Fitting a helical minibinder to a DUF3788 protein

A tyrosine on a loop marks one side of the binding site on our target, a DUF3788 domain-containing protein from Enterococcaceae. Beside it lie several strands, and beyond them a loop carrying a glutamate. The starting binder has 84 residues and lays its first helix across this surface.

Target sequence: MSLSIFDDKTLMPTDALVERHCNHQQYELWQAIRQLINESYPKITEEWKFYSKKAGWSLVIKSNKRTLIYLIPAQDTIKVNFVFGQKATEVILKENFSVTVQESLKEATSYAEGRPIMFDIVDHEDVDEVRRLLAIKYTN

Starting binder: MDLEEIFMFYMMRIEAYIDKLVEKAAETGNPEEYEELLDKYADEIKERMVALLAEDGDPEDLEKELEAAFLEFVEDAEEEFENQ

The predicted pose of the binder on its target:
Amino acid sequence: MSLSIFDDKTLMPTDALVERHCNHQQYELWQAIRQLINESYPKITEEWKFYSKKAGWSLVIKSNKRTLIYLIPAQDTIKVNFVFGQKATEVILKENFSVTVQESLKEATSYAEGRPIMFDIVDHEDVDEVRRLLAIKYTN
Amino acid sequence: MDLEEIFMFYMMRIEAYIDKLVEKAAETGNPEEYEELLDKYADEIKERMVALLAEDGDPEDLEKELEAAFLEFVEDAEEEFENQ
């Protein structure tokens, strides 16, 4: 089973397909994240990328060509991925972020290019956490 | 972590590394030409990683091969940065 519910290389997803294949709550959260990004950052681009049959399609969102976040429509949830550099990681670990975010960063291998993390979004509290993480990503 | 998650993290590492190097190149050179070259290197490595994942080999061997492929990308990118 792939990470993304969209695992067909020949069928790039559309917003209509996401709405059809996600439940109401998933789609609401999906749209909330996309909306907060479009309202907060300049020169937003969204690009669906197919990484493999096992990963499926992810929506990559950039501001001025810099990658901010990856969104994955997954079975019964939304998954988000970030890559944080050392400065951003230090800020996040000193602030009051969820146990999930803190543990993901602590467990992530520290690479020269940054620490990749992945976690689920299940409610609007999680969306607010994404908003705060994006601000840290954007300024560091 | 599942193999799918490990693979996705390698894709994210490649893309983040490109972003970092292009940012540095903007300070000293022509970041657009450099970014185009890095994208070509990344496409080659991503194709190798996809092929490795499709072989359904021993998971321990797969991780070693993915890491070796990633390090090859890093070496090529850094060599090219020095020649910029």
């Amino acid at each position: 089973m792939s990470l993304s519910i969209f695992d067909d290389k020949t069928l790039m997803p559309t917003d209509a397909l996401v709405e059809r294949h996600c439940n109401h709550q998933q789609y609401e959260l999906w749209q909330a994240i996309r909306q907060l990004i479009n309202e907060s950052y300049p020169k937003i681009t969204e690009e669906w990328k197919f990484y493999s049959k096992k990963a499926g399609w992810s929506l990559v969102i950039k501001s001025n060509k810099r990658t901010l976040i990856y969104l994955i429509p997954a079975q019964d949830t939304i998954k988000v991925n970030f890559v944080f550099g050392q400065k951003a990681t230090e800020v996040i670990l000193k602030e009051n972020f969820s146990v999930t975010v803190q543990e993901s960063l602590k467990e992530a291998t520290s690479y020269a290019e940054g620490r990749p993390i992945m976690f689920d979004i299940v409610d609007h509290e999680d969306v607010d956490e994404v908003r705060r993480l994006l601000a840290i990503k954007y300024t560091n | 972590m599942d193999l799918e998650e490990i693979f996705m993290f390698y894709m994210m590492r490649i893309e983040a590394y490109i972003d970092k190097l292009v940012e540095k190149a903007a300070e000293t050179g022509n970041p657009e030409e450099y970014e185009e070259l890095l994208d070509k290197y990344a496409d080659e490595i991503k194709e190798r990683m996809v092929a490795l994942l499709a072989e359904d080999g021993d998971p321990e061997d797969l991780e070693k091969e993915l890491e070796a492929a990633f390090l090859e990308f890093v070496e090529d990118a850094e060599e090219e940065f020095e020649n910029q």

Every structure and binding effect here is computed, and none is measured in a laboratory. Each mutant is built on the working design, the best so far, and compared with it. All substitutions are in the binder.

We begin with p.Phe9Asn, replacing a first-helix ring that rests on the target's Pro116, Ile117 and Met118. Once it is made, the binder is predicted to grip more loosely than the working design. No reliable pose emerges. In these surroundings, a small amide probably cannot make up for the lost hydrophobic cover.

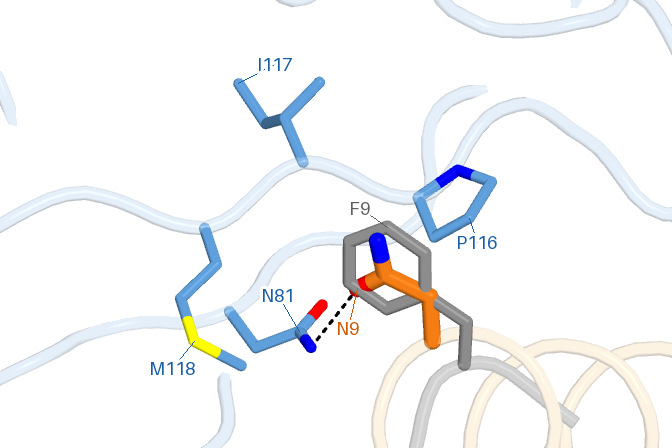
p.Phe9Asn near target Asn81, Pro116, Ile117 and Met118, with the old side chain gray, the new one orange and target residues blue. These views use one predicted model apiece and draw its polar contacts as dashes; the text goes by what most predictions agree on, which may be fewer bonds.

Next come p.Arg13Leu and p.Tyr17Phe. Both original residues touch the target's Glu113, and the arginine forms a salt bridge with it while leaning on target Tyr111. This mutant's predicted binding underperforms the working design, with no dependable pose. Removing a positive charge and a hydroxyl beside a glutamate plausibly hurts, though their shares cannot be separated.

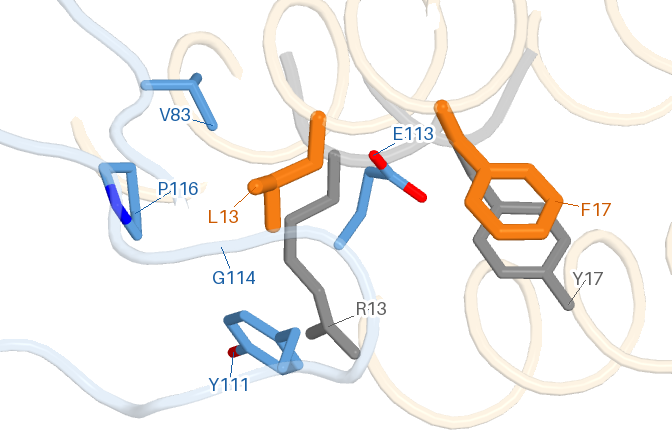
p.Arg13Leu and p.Tyr17Phe near target Tyr111, Glu113 and Pro116.

The following mutant combines p.Met11Ile and p.Glu15Asp. Both old side chains lie against the target's loop tyrosine, Tyr51. The glutamate also hydrogen-bonds to target Tyr51 and Tyr70 and pairs with target Lys49. This one is a keeper, predicted to bind better, and becomes the working design. Binder Ile11 still meets the loop tyrosine, Asp15 retains only the target's Tyr70, and binder Asp19 gains a hydrogen bond to the backbone of target Thr67. Shorter side chains may let the helix settle more comfortably.

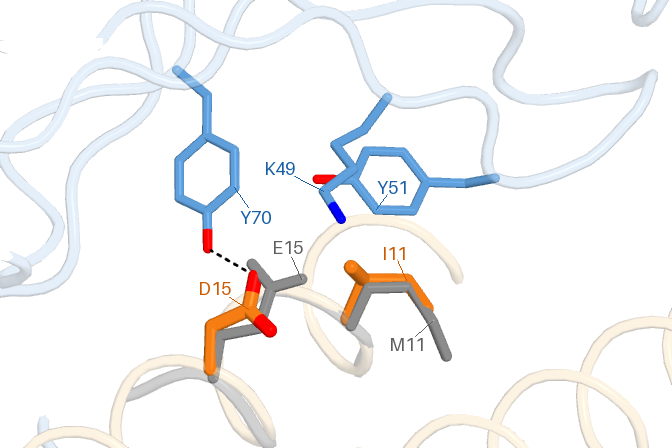
p.Glu15Asp and p.Met11Ile with target Lys49, Tyr51 and Tyr70.

Now take p.Phe7Met with p.Met12His. The phenylalanine sits against the target's Tyr51, Ser52 and Ala55, and the methionine reaches its Tyr70, Asn81, Phe82, Val83 and Pro116. The binder bearing both is expected to stick far worse than the working design, and its placement is uncertain. Losing the ring could be responsible, as could pushing a rigid, polar histidine against the strands.

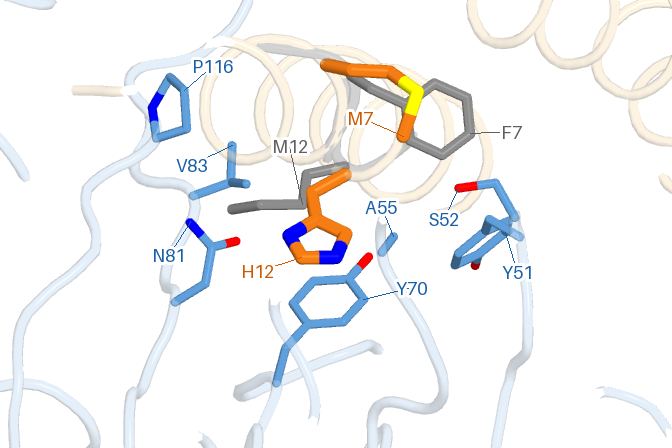
p.Met12His and p.Phe7Met among target Tyr51, Ala55, Tyr70, Asn81 and Val83.

In p.Glu4Phe with p.Glu67Asp, the first glutamate lies against target Leu3 and Lys54, while the second, on helix three, grazes target Tyr111. By the model's reckoning, this is a weaker binder than the working design. Binder Phe4 keeps only the lysine, and Asp67 makes no lasting contact. Binder Met8 trades the target's Leu3 and Tyr70 for its Ala55, suggesting that the helix shifts.

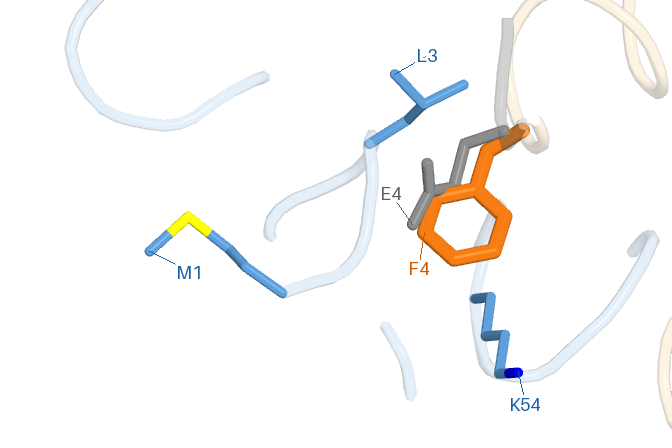
p.Glu4Phe beside target Met1, Leu3 and Lys54.

The pair p.Phe9Tyr and p.Lys20Glu alters the ring over target Pro116 to Met118, and a lysine that touches target Glu113 and hydrogen-bonds to the backbone of target Ala112. Once these are made, the predicted grip is looser than the working design's. The new tyrosine keeps the packing and adds a hydrogen bond to the target's Met118 backbone, but binder Glu20 only brushes Glu113. Repulsion between those glutamates may outweigh the added bond.

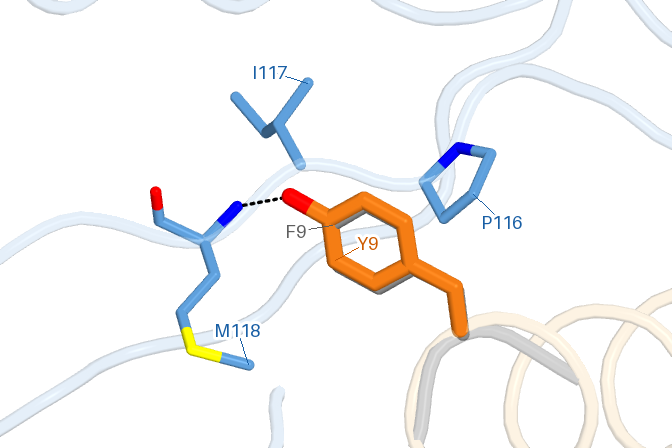
p.Phe9Tyr against target Pro116, Ile117 and Met118.

With p.Met8Trp, we replace a methionine nestled among the target's Leu3, Tyr51, Tyr70 and Met118. The mutant's computed binding falls far short of the working design. Tryptophan additionally reaches target Ser58, Ile72 and Asn81, but binder Glu4 loses target Leu3 and binder Phe9 loses target Met118. The bulky ring probably wedges its neighbors away, so touching more need not mean fitting better.

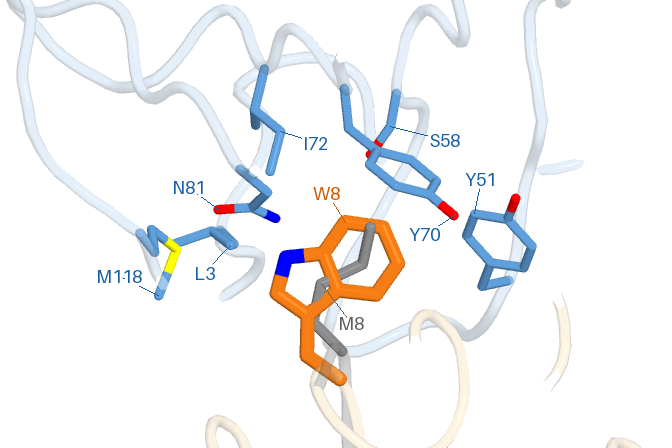
p.Met8Trp among target Leu3, Tyr51, Ser58, Tyr70, Ile72, Asn81 and Met118.

Next, p.Arg13Gln and p.Lys20Ile replace the arginine paired with target Glu113 and the lysine alongside it. This mutant is one to drop, predicted to bind far worse than the working design. It has no trustworthy pose. Stripping both positive charges from around that glutamate is a likely cause.

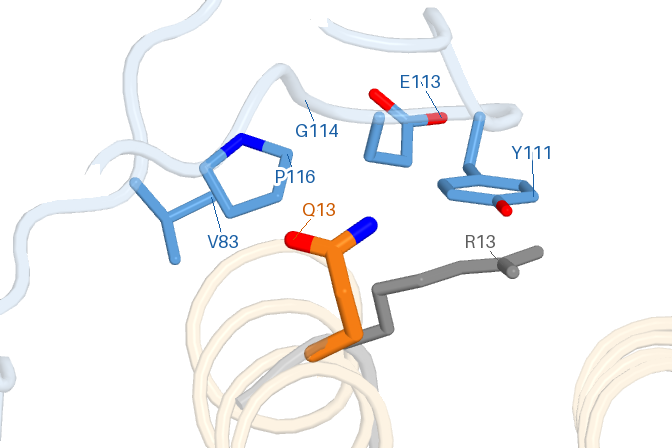
p.Arg13Gln near target Tyr111, Glu113 and Pro116.

The substitutions p.Glu4Leu and p.Leu53Met change residues on helices one and two that both touch target Lys54, the glutamate also meeting target Leu3. The binder bearing them is predicted to stick worse than the working design. Binder Leu4 adds target Ala55, but Met53 scarcely reaches the lysine and binder Met8 loses target Tyr70. Removing an acid near a lysine may contribute, as may the looser packing.

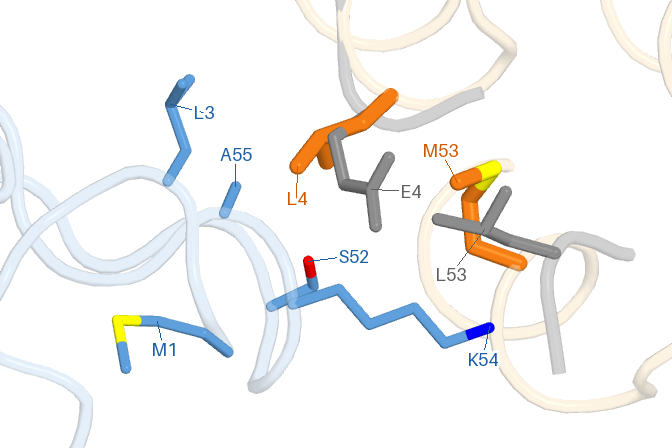
p.Glu4Leu and p.Leu53Met around target Leu3, Lys54 and Ala55.

On its own, p.Leu53Trp enlarges that second-helix leucine resting on target Lys54. By the model's reckoning, it makes a weaker binder than the working design. Tryptophan still meets the lysine, while binder Met8 loses target Leu3. The extra bulk finds no new partner and may disturb the neighboring helix.

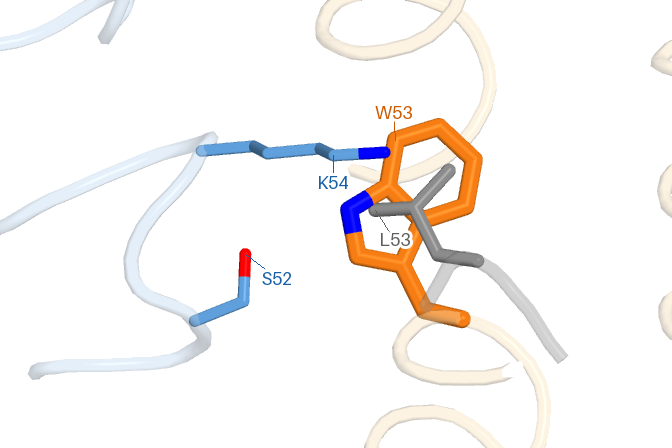
p.Leu53Trp beside target Ser52 and Lys54.

With p.Phe7Tyr, a hydroxyl is added to the ring touching target Tyr51, Ser52 and Ala55. Once it is made, the binder is expected to grip far more loosely than the working design. The packing remains, and a hydrogen bond to the target's Tyr51 backbone appears. These contacts do not explain the loss, although shielding a hydroxyl from water can be costly.

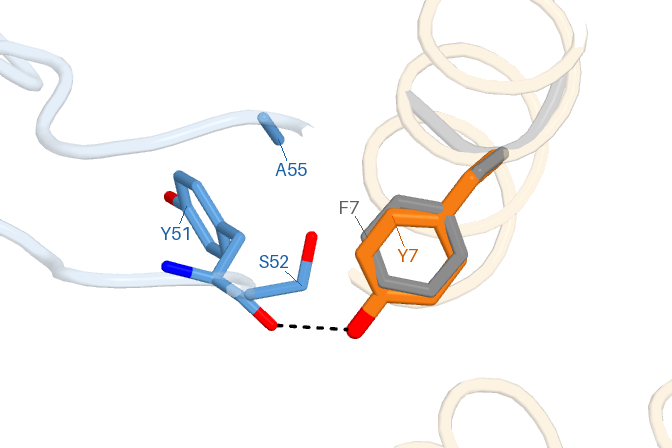
p.Phe7Tyr with target Tyr51, Ser52 and Ala55.

Then p.Glu4Leu returns alongside p.Asp15Met, replacing the acid by target Leu3 and Lys54 and the one hydrogen-bonded to target Tyr70. Predicted binding underperforms the working design by a wide margin, and no convincing pose is found. The earlier leucine mutant fared less badly, which casts suspicion on methionine's inability to replace that hydrogen bond, without proving it.

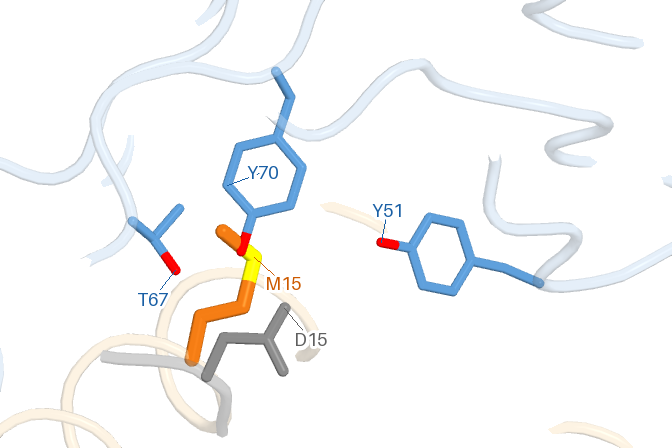
p.Asp15Met, laid onto the earlier design's pose, near target Tyr51, Thr67 and Tyr70.

The substitution p.Ala54Glu changes a second-helix alanine with no consistent target contact. It is a keeper, predicted to bind better, and joins the working design. The glutamate has no steady partner either, so contacts offer no explanation. Longer-range attraction to the target's loop lysines is one possibility.

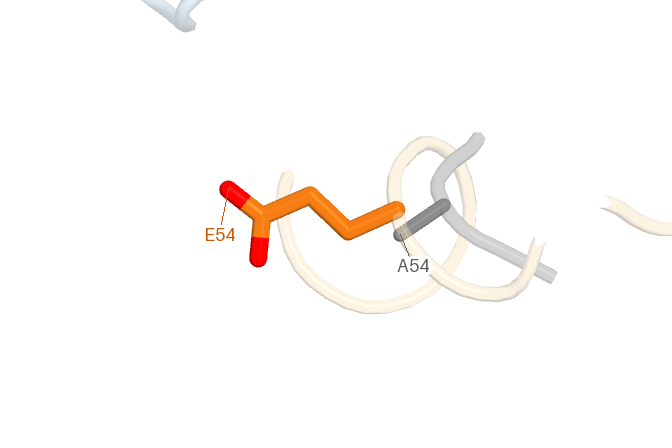
p.Ala54Glu, with no target residue close enough to draw.

Next, p.Met12Ala trims the side chain spanning target Tyr70, Asn81, Phe82, Val83 and Pro116. The binder bearing it is predicted to stick better than the working design, so it is carried forward. Alanine touches only target Tyr70. Binder Met8 loses target Leu3 and Tyr70, but its backbone now hydrogen-bonds to target Asn81. A small residue probably lets the helix approach the strands more closely.

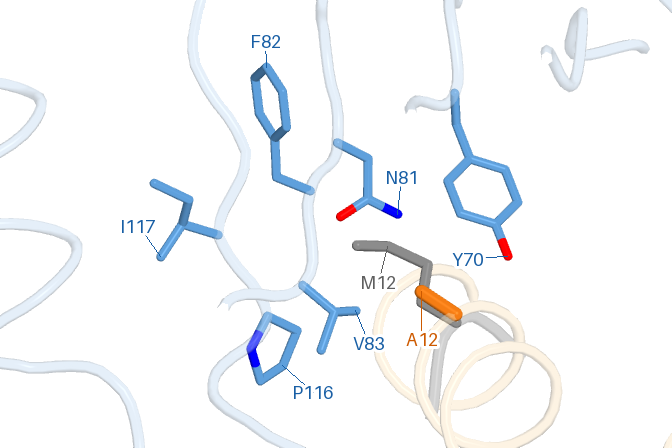
p.Met12Ala facing target Tyr70, Asn81, Phe82, Val83 and Pro116.

Together, p.Glu4Gln and p.Val50Gly alter the glutamate by target Leu3 and Lys54 and a second-helix valine on target Tyr51. By the model's reckoning, this is a stronger binder than the working design, and both substitutions stay. Glutamine keeps the packing and hydrogen-bonds to the target's Met1 backbone. Glycine barely meets Tyr51, which binder Lys46 now touches, while binder Met8 swaps that tyrosine for target Ile72. The new bond, the freed space or both could help.

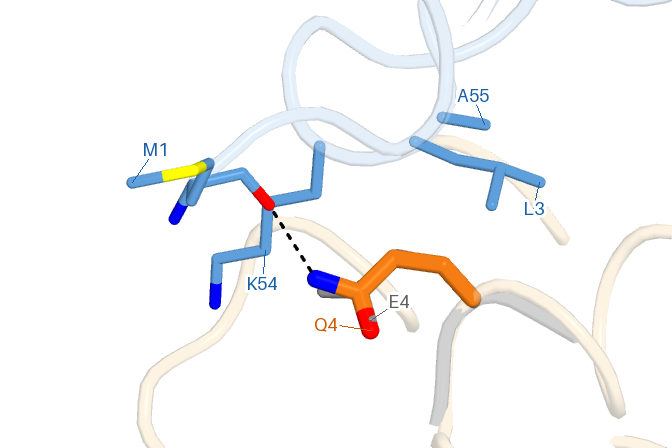
p.Glu4Gln with target Met1, Leu3, Lys54 and Ala55.

Now p.Phe9Asn is paired with p.Lys46Glu, replacing the ring on target Pro116 to Met118 and the lysine on target Tyr51. Once both are made, the predicted grip is about as tight as the working design's, which stays unchanged. Binder Asn9 hydrogen-bonds to target Asn81 and touches Pro116, while binder Glu46 forms a salt bridge with target Lys49. New polar contacts may offset the lost packing.

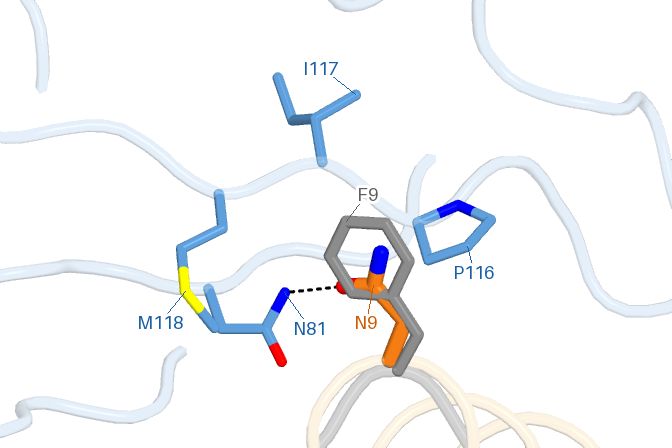
p.Phe9Asn near target Asn81, Pro116, Ile117 and Met118.

In p.Glu5Tyr with p.Phe9Met, both old residues touch target Met118. The glutamate also pairs with target Lys79, and the ring covers target Pro116 and Ile117. This mutant's computed binding underperforms the working design. Both replacements preserve the packing, but the salt bridge disappears and binder Ala12 leaves target Tyr70. The missing charge pair is a plausible cause, though it is not tested alone.

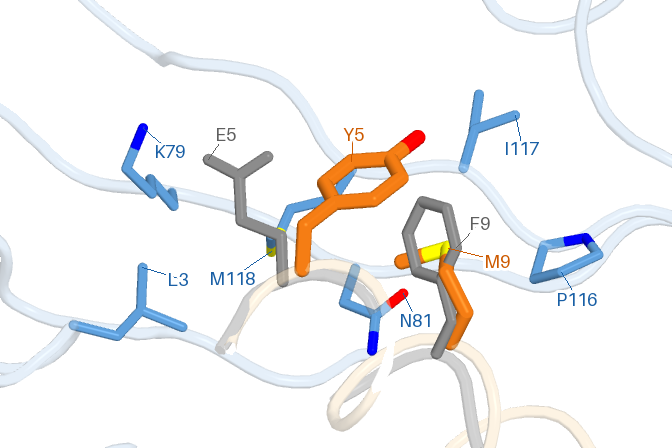
p.Phe9Met and p.Glu5Tyr near target Lys79, Pro116, Ile117 and Met118.

Taken alone, p.Lys46Glu reverses the charge of the residue lying on target Tyr51. It is one to drop, predicted to bind worse than the working design. The bridge to target Lys49 forms again, but binder Glu5 loses its own to target Lys79, and binder Arg13 leaves target Pro116. Since the version that also has Asn9 holds level, asparagine appears to help in this setting, perhaps because Ala12 leaves room to reach target Asn81.

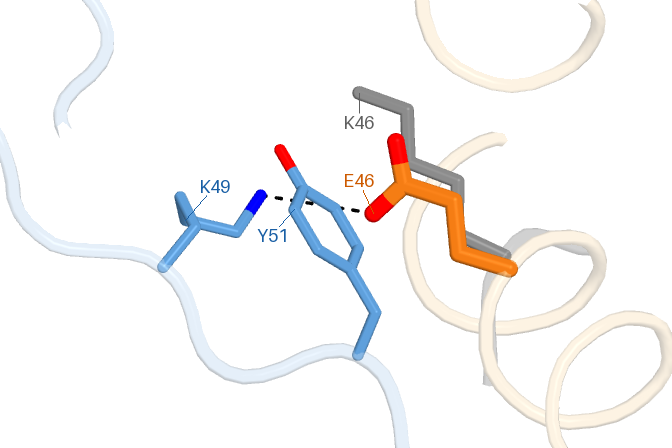
p.Lys46Glu with target Lys49 and Tyr51.

The best design overall carries p.Glu4Gln, p.Met11Ile, p.Met12Ala, p.Glu15Asp, p.Val50Gly and p.Ala54Glu. It is predicted to bind far better than the start, with a confidently modelled interface in which binder Glu54 now hydrogen-bonds to the target's loop from Ser52 to Lys54.

Final binder: MDLQEIFMFYIARIDAYIDKLVEKAAETGNPEEYEELLDKYADEIKERMGALLEEDGDPEDLEKELEAAFLEFVEDAEEEFENQ

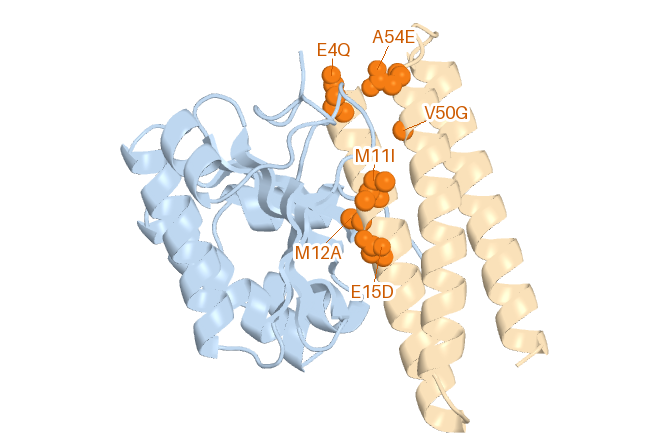
The final complex, with the target pale blue, the binder pale orange and side chains that differ from the start as orange spheres.

For this target, the predictions favor a first helix that fits without crowding. On the binder, that means phenylalanine at 7 and isoleucine at 11 against target Tyr51, flexible methionine at 8, and little alanine at 12 facing the strands. Position 9 is more conditional: phenylalanine covers target Pro116 to Met118, but asparagine can serve in the right surroundings.

Around this core, the predictions favor matched polar groups, although most of that evidence comes from paired substitutions. Binder Gln4 meets the target's Met1 backbone, Glu5 its Lys79 and Asp15 its Tyr70, while Arg13 and Lys20 flank its Glu113. On helix two, the preferred residues are Lys46, Gly50, Leu53 and Glu54. Avoid tryptophan at 8 or 53, tyrosine at 7, hydrophobic replacements at 4 or 15, and the loss of positive charge near the target's Glu113.